Designing a nanobody against a Microvirga antitoxin-domain protein

The target, an antitoxin Xre/MbcA/ParS-like toxin-binding domain-containing protein from Microvirga, possibly represented by a single domain: MPLNGSDREFTPYTAEKVDPLVDQAITHLERQIEQLRSLKGATPEIAMVIGKAHEIFGDLGALWLVRQNQVLQARPLDLIAQGKTDQVLQLLGQIEYGVYV

The starting nanobody: QVQLQESGGGLVQAGDSLRLSCTTSGSLTGIIWTGWFRQAPGEEREFGASILGGGSIRYADSVKGRFTISRDNAKNTVYLQMNSLKAEDTAVYYCAALEMVNPRTFQLKLYWGQGTQVTVSS

This is the structural model for those sequences.
């Protein structure tokens, strides 16, 4: 494969061009923060799951509830709202006791 | 990548004590828990004990009260103190660690040591 590195043009990035990219990242993070804030004032059922997730994942535990989970094919929080808390707790137990891989 | 090295297995008599060690190395920042499993001849591998990153400890009912798990963070080592050993404790003991390899997706990976034999004679 030939290398042609003697003349390279780089399109200069300006604040005008990159500020929208920074805004997109900020908006994404703000959505995650709002999802987490919705967990505050949790029902006893959700609080129990938050506590268990915190024991397992540490500081990332609350975030686990609001993220799409590949095993559950849903966000854990949405399954709880559907009355399927037992499935969420079963997965956490599998992770905690090493039967999940 | 996480590597686990067990040590401390051997042949003991019923009633004796034994301490197993598991030293972890490699990428340690994502470890959720470290713990011990055991496998007796002809049986499935079963959970024994674990210590989570926050310090919470779990035991199987079969070992509760007789086994104690502890951790020395300075040495990256998890210990299993096994007291009042019985013939039924005879097994290969495996150190295991669960790593969150991708915190954005909560992708997990379970690592195993090579195992150390514990034999308890009556």
């Amino acid at each position: 494969m030939p290398l042609n590195g003697s003349d390279r043009e780089f399109t200069p990035y300006t604040a005008e061009k990159v500020d929208p990219l920074v805004d997109q990242a900020i908006t994404h993070l703000e959505r995650q923060i709002e999802q987490l804030r919705s967990l505050k004032g949790a029902t006893p059922e959700i609080a129990m799951v938050i506590g268990k997730a915190h024991e397992i994942f540490g500081d990332l535990g609350a975030l686990w509830l609001v993220r799409q989970n590949q095993v559950l094919q849903a966000r854990p929080l949405d399954l709880i709202a559907q009355g399927k808390t037992d499935q969420v707790l079963q997965l956490l137990g599998q992770i905690e006791y090493g039967v999940y891989v | 990548q996480v590597q686990l090295q067990e040590s401390g297995g051997g042949l003991v008599q019923a009633g004796d004590s034994l301490r197993l060690s598991c030293t972890t190395s490699g990428s340690l920042t994502g470890i959720i828990w470290t713990g011990w499993f055991r496998q007796a001849p002809g049986e499935e591998r079963e959970f024994g004990a674990s210590i989570l990153g926050g310090g919470s400890i779990r035991y199987a009912d079969s070992v509760k009260g007789r086994f104690t798990i502890s951790r020395d963070n300075a040495k990256n080592t998890v210990y299993l103190q096994m007291n009042s050993l019985k013939a039924e404790d005879t097994a290969v003991y495996y150190c295991a660690a669960l790593e969150m390899v991708n915190p954005r997706t909560f992708q997990l990976k379970l690592y195993w040591g090579q195992g150390t034999q514990v034999t308890v004679s009556s």

The target site combines helical residues, including Glu55, Phe57, Leu60, Trp64, Glu96 and Tyr97, with loop residues such as Arg67, Gly98 and Tyr100. The nanobody meets it with its three binding loops, CDR1 to CDR3, and framework residues Phe37 and Phe47. Numbering is sequential along each chain, not an antibody scheme.

Every structure and binding outcome here is computed, not measured. Each design makes substitutions in the incumbent, the best nanobody so far, and is compared with it.

1. What does Phe106Ile do in CDR3? It is predicted to be severely damaging, and the starting nanobody remains the incumbent. Phe106 lies against target Phe57, Leu60, Leu63 and Trp64, whereas the variant cannot be placed reliably. A short, branched side chain probably cannot cover this hydrophobic patch as a flat ring does.

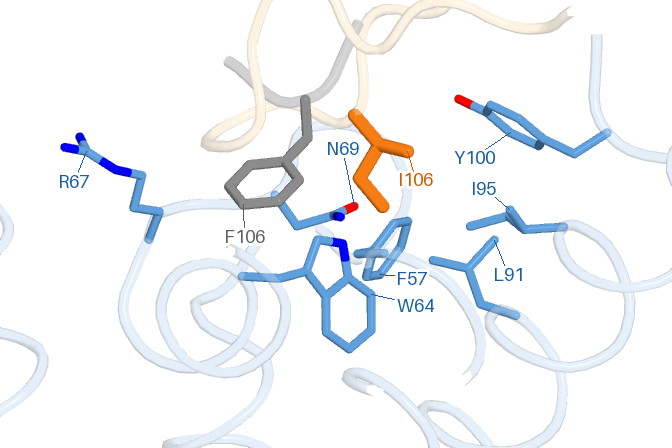
Phe106Ile near target Phe57, Trp64 and Ile95, with the old side chain gray, the new one orange and target residues blue. These views use one predicted model apiece and draw its polar contacts as dashes; the discussion ignores those that don't recur across predictions.

2. How does Gly54Arg fare in CDR2? Predicted binding is improved, making this the incumbent. Glycine has no consistent contact, while arginine rests against target His54 and hydrogen-bonds to it. The gain plausibly comes from having a side chain that reaches previously unused surface.

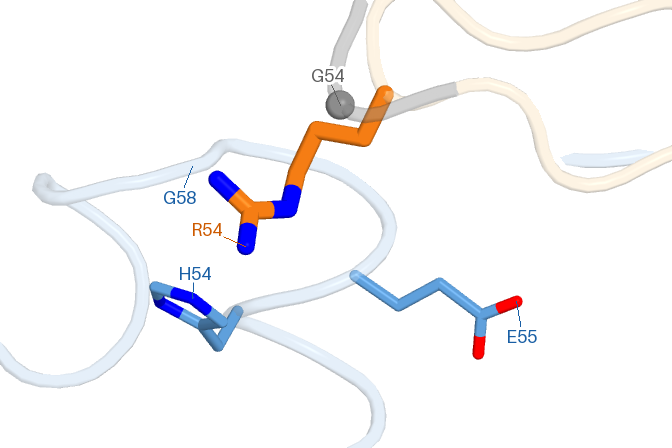
Gly54Arg with target His54, Glu55 and Gly58.

3. What about Phe106Leu in CDR3? Predicted binding is sharply reduced, so the incumbent stands. The ring's packing around target Phe57 and Trp64 gives way to an uncertain binding mode. Leucine branches differently from isoleucine yet fares similarly, suggesting that hydrophobicity alone is insufficient.

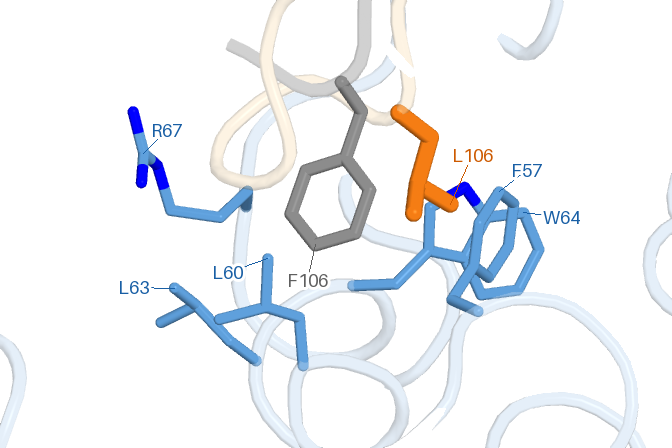
Phe106Leu overlaid on the incumbent's pose, with target Phe57, Leu60, Leu63 and Trp64.

4. How does CDR2 respond to Leu52Arg? The substitution is predicted to be damaging and is dropped. Leucine packs against target Glu55; arginine forms salt bridges with target Glu55 and Glu96 but also approaches the positive target Lys52. Repulsion and the cost of stripping water from a charge may outweigh the new pairings.

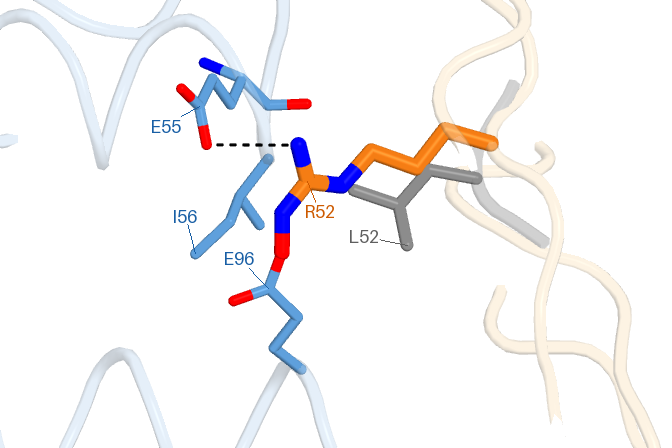
Leu52Arg with target Glu55, Ile56 and Glu96.

5. What follows from Leu110Gln in CDR3? It is predicted to be advantageous and joins the incumbent. Leucine only grazes target Gly98, whereas glutamine hydrogen-bonds to that backbone and packs against target Tyr100. Binder Trp33 gains target Tyr97 and binder Ser50 bonds to the target Glu96 backbone, while contacts with target Ile56 and Leu60 are lost. The benefit could lie in this wider resettling.

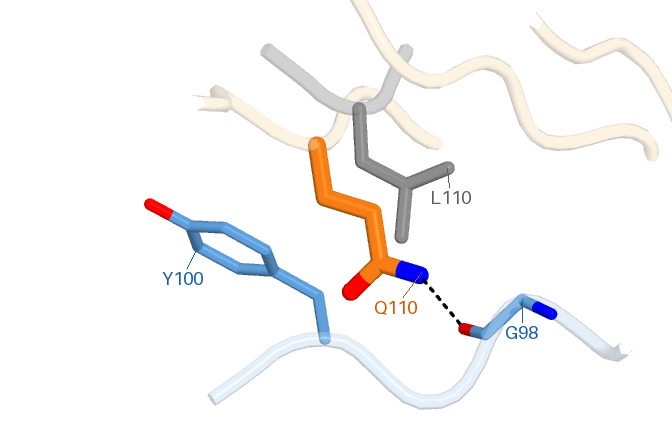
Leu110Gln with target Gly98 and Tyr100.

6. What happens with Ile32Leu/Phe106Leu, in CDR1 and CDR3? Predicted binding is greatly reduced, and neither is kept. Both original residues touch target Phe57, but the variant has no dependable pose. Phe106Leu did comparable harm alone, so this says little about position 32.

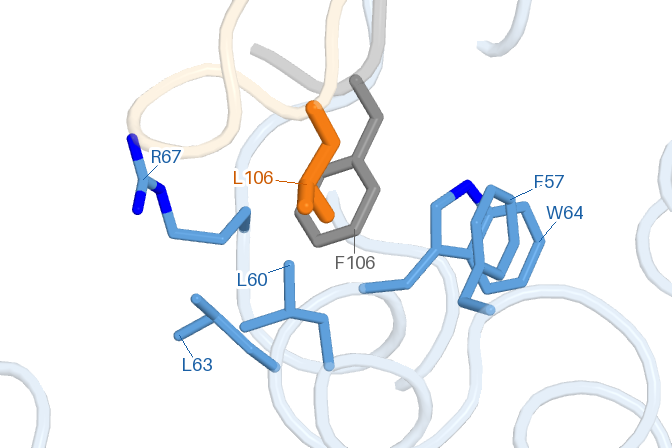
The Phe106Leu substitution with target Phe57, Leu60, Leu63 and Trp64.

7. Where does Pro103Ala in CDR3 lead? Predicted binding is essentially unchanged, and the incumbent stays. Proline brushes target Leu60; alanine brushes both that residue and target Arg67. The loop apparently does not need proline's rigidity here.

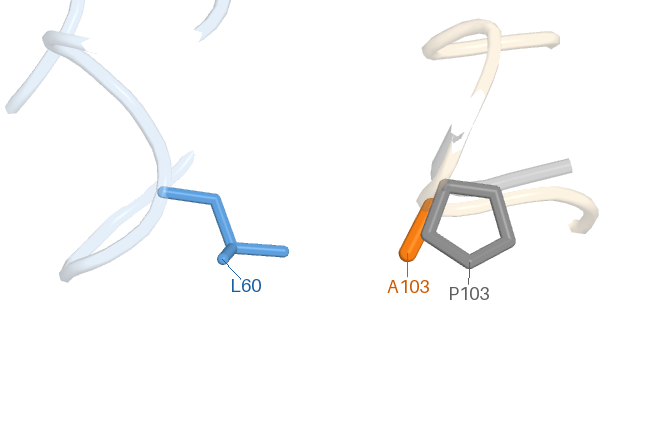
Pro103Ala beside target Leu60.

8. How do the CDR3 substitutions Met100Leu/Gln107Pro perform? Together they are predicted to be advantageous, and both are carried forward. Leu100 packs against target Phe57, which methionine only skimmed, and Pro107 lightly touches target Gln70 and Tyr100, where glutamine had no regular partner. Binder Ser56 also gains a hydrogen bond to target Glu55, while binder Arg104 loses its backbone bond to target Arg67. Closer packing or a stiffer loop could be responsible, but neither substitution is tested alone.

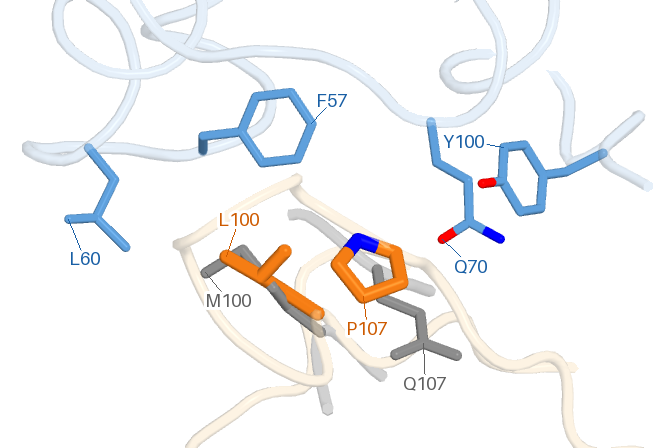
Met100Leu/Gln107Pro with target Phe57, Leu60, Gln70 and Tyr100.

9. What comes of Ser50Tyr/Pro103Tyr, in CDR2 and CDR3? The pair is predicted to be strongly damaging and is discarded. Tyr50 trades serine's hydrogen bond to the target Glu96 backbone for packing on target Glu96 and Tyr97. Tyr103 still meets target Leu60 but bonds to the target Phe57 backbone instead of to Arg67. Binder Trp33, Leu52 and Arg54 each lose a contact, hinting that added bulk displaces them, though either tyrosine could be responsible.

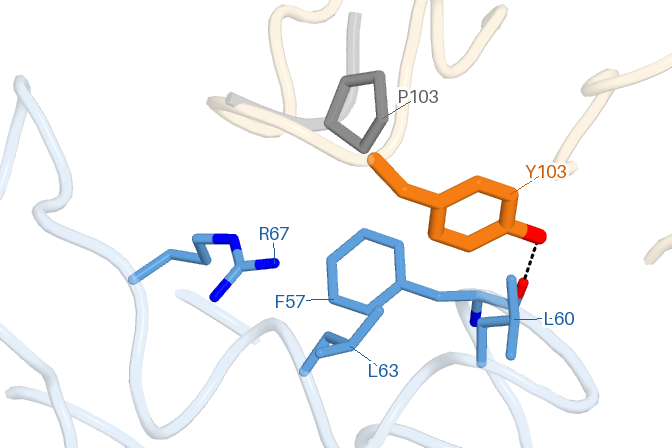
The Pro103Tyr substitution with target Phe57, Leu60, Leu63 and Arg67.

10. And Pro103Asp/Arg104Gln in CDR3? Predicted binding is much reduced, leaving the incumbent in place. Asp103 stays against target Leu60, but the backbone bond to target Arg67 passes to Gln104, where arginine made only glancing contact. Binder Thr105 loses its backbone pairing with target Gln70. A carboxylate against leucine may be costly, although the two effects cannot be separated.

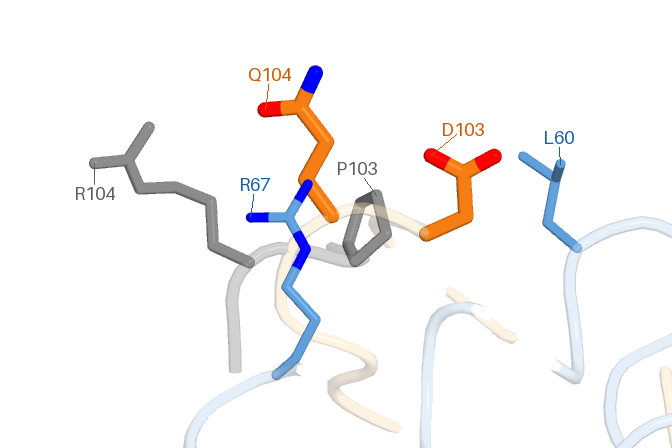
Pro103Asp/Arg104Gln with target Leu60 and Arg67.

11. What is the effect of Arg58Lys/Pro103Ala, in CDR2 and CDR3? Predicted binding is improved, and the incumbent takes both. Lys58 gives up arginine's salt bridges to target Glu55 and Glu96, packs on target Glu96 and Tyr97, and sits near the like-charged target Lys52. Ala103 preserves proline's contacts with target Leu60 and Arg67. Alanine's earlier neutrality points tentatively to lysine, but that was in a different background, and the contacts do not explain the gain.

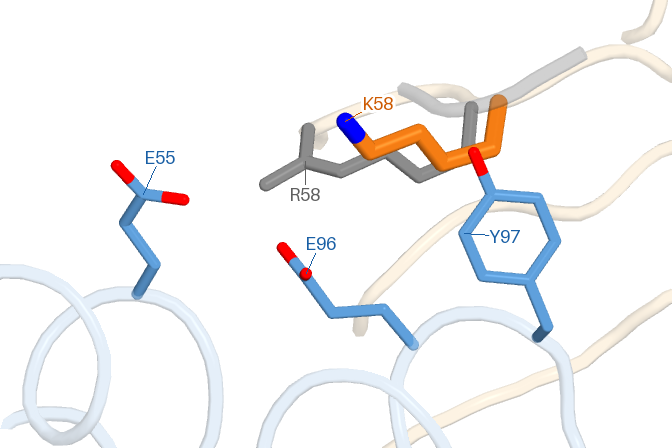
The Arg58Lys substitution with target Glu55, Glu96 and Tyr97.

12. What does Glu99Lys bring to CDR3? It is predicted to be tolerated, without displacing the incumbent. Neither side chain engages the target consistently, which probably explains why reversing the charge matters so little.

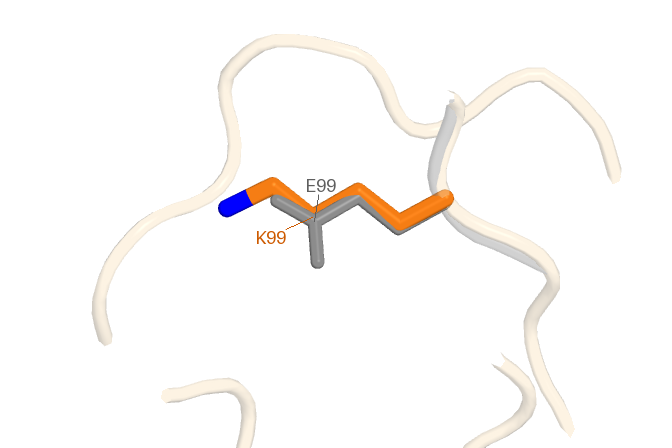
Glu99Lys, with no target residue close enough to draw.

13. How does Arg104Glu in CDR3 compare? Predicted binding is about the same, so arginine stays. Glutamate replaces faint contacts with target Arg67 and Gln68 with a salt bridge to that arginine. If exposed to water, such a pair may be worth little.

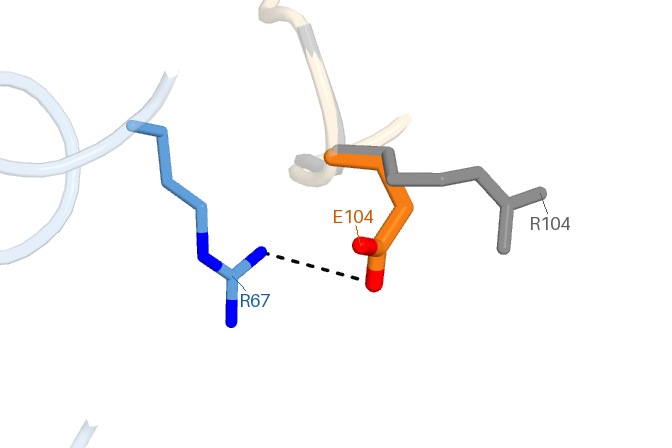
Arg104Glu beside target Arg67.

14. What results from Ile32Leu/Trp33Thr in CDR1? The pair is predicted to be tolerated but is not adopted. Leu32 extends isoleucine's contact with target Phe57 to Ile56 and Ile95. Thr33 retains the bond to the target Ile95 backbone and the packing on Gly98, but loses tryptophan's contacts with target Glu96 and Tyr97. Gains and losses may cancel.

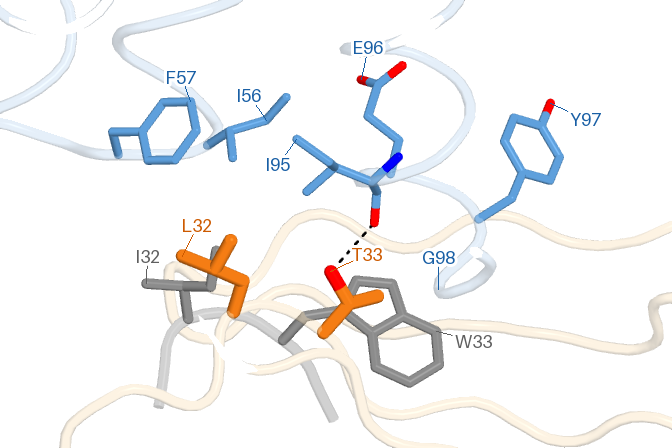
Ile32Leu/Trp33Thr with target Ile56, Phe57, Ile95, Glu96, Tyr97 and Gly98.

15. What does Ser56Thr do in CDR2? It leaves predicted binding effectively unchanged, and the incumbent holds. Both residues merely skim target Glu55, so the extra methyl group seems to add little. Binder Arg54 loses its packing on that glutamate without evident cost.

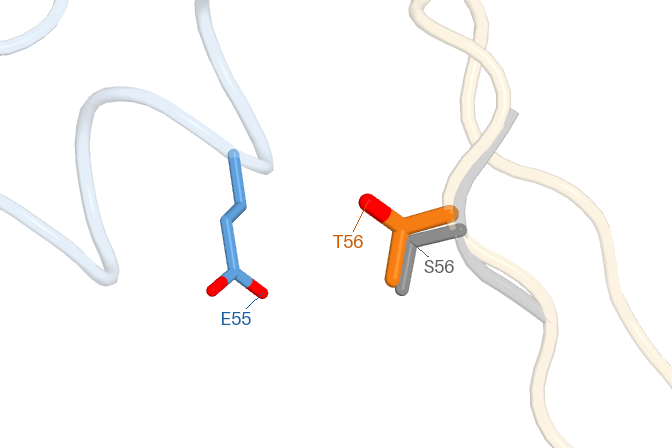
Ser56Thr beside target Glu55.

16. How does Leu52Glu fare in CDR2? It is predicted to be very damaging and is set aside. Leucine lies against target Glu55 and Ile56, while the variant finds no convincing pose. Glutamate would probably face repulsion from target Glu55 and Glu96. With arginine also unfavorable, the position appears to prefer a nonpolar residue.

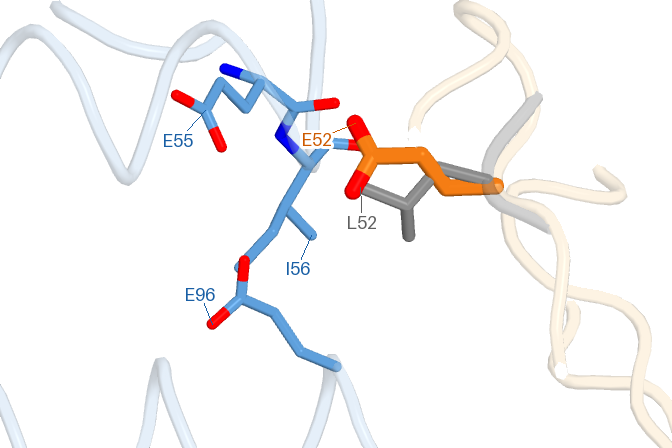
Leu52Glu overlaid on the incumbent's pose, with target Glu55, Ile56 and Glu96.

17. What about Phe106Tyr in CDR3? Predicted binding is reduced, so phenylalanine remains. Tyrosine keeps the packing on target Phe57, Trp64 and Arg67, but replaces that on Leu60 and Leu63 with hydrogen bonds to the target Leu60 and Trp64 backbones. Binder Thr105 also loses its pairing with target Gln70. The ring seems to preserve the pose, while the hydroxyl may unsettle its fit.

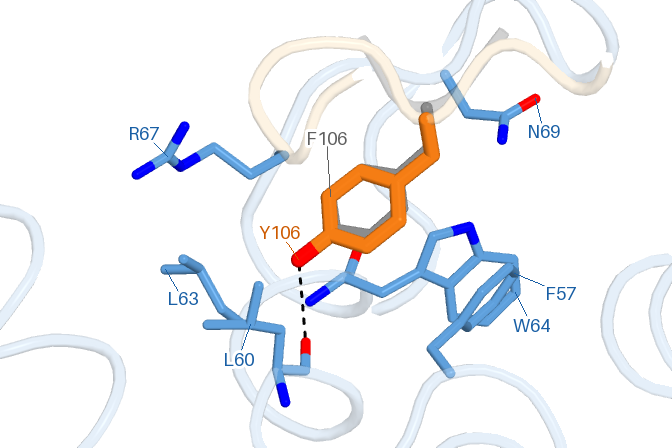
Phe106Tyr with target Phe57, Leu60, Leu63, Trp64 and Arg67.

18. What follows from Arg54Phe in CDR2? Predicted binding is largely unchanged, and arginine is retained. Phenylalanine abandons target His54 and Glu55, keeps Gly58, and reaches Ile56 and Phe57. Covering surface here seems to matter more than charge or one particular hydrogen bond.

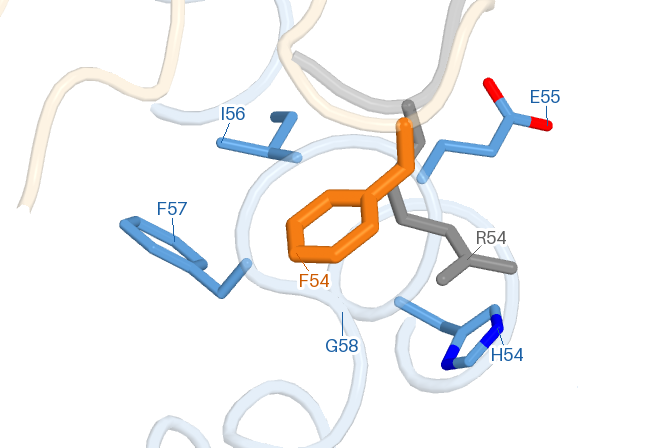
Arg54Phe with target His54, Glu55, Ile56, Phe57 and Gly58.

19. How does Gln110Val perform in CDR3? It is predicted to be tolerated, and the incumbent stands. Valine gives up the hydrogen bond to the target Gly98 backbone and packs against target Val101, as binder Trp33 and Phe37 now do too. That bond therefore looks replaceable by nonpolar contact.

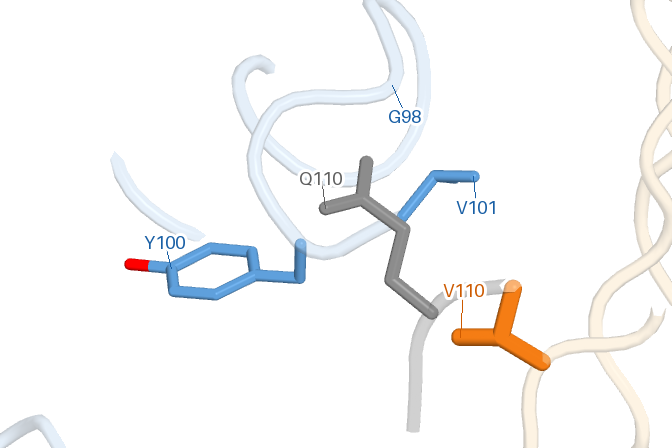
Gln110Val with target Gly98, Tyr100 and Val101.

The best design overall is design 11. It carries Gly54Arg/Arg58Lys/Met100Leu/Pro103Ala/Gln107Pro/Leu110Gln, has a confidently modelled interface, and is predicted to bind far better than the starting nanobody.

Its sequence: QVQLQESGGGLVQAGDSLRLSCTTSGSLTGIIWTGWFRQAPGEEREFGASILGRGSIKYADSVKGRFTISRDNAKNTVYLQMNSLKAEDTAVYYCAALELVNARTFPLKQYWGQGTQVTVSS

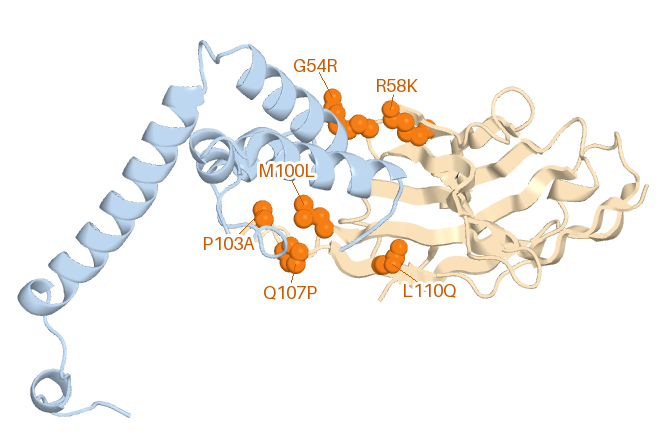
The final complex, with the target pale blue, the nanobody pale orange and the side chains that differ from the start as orange spheres.

The predictions favor, above all, phenylalanine at binder position 106, set against target Phe57, Leu60, Leu63 and Trp64, and a nonpolar leucine at 52, against target Glu55 and Ile56. Position 54 benefits from a large side chain, arginine or phenylalanine, and 110 suits glutamine or valine. Leu100 with Pro107, and Lys58 with Ala103, are favored as pairs.

Around target residues 95 to 100, the modelled interface rests on binder Trp33, Phe37, Phe47, Ser50 and Leu108, although Trp33 can give way to threonine alongside Leu32. Positions 56, 99 and 104 accept the single substitutions tried.

The predictions argue against aliphatic residues or tyrosine at 106, either charge at 52, and the pairs Ser50Tyr/Pro103Tyr and Pro103Asp/Arg104Gln. On this target they favor a close fit over additional salt bridges.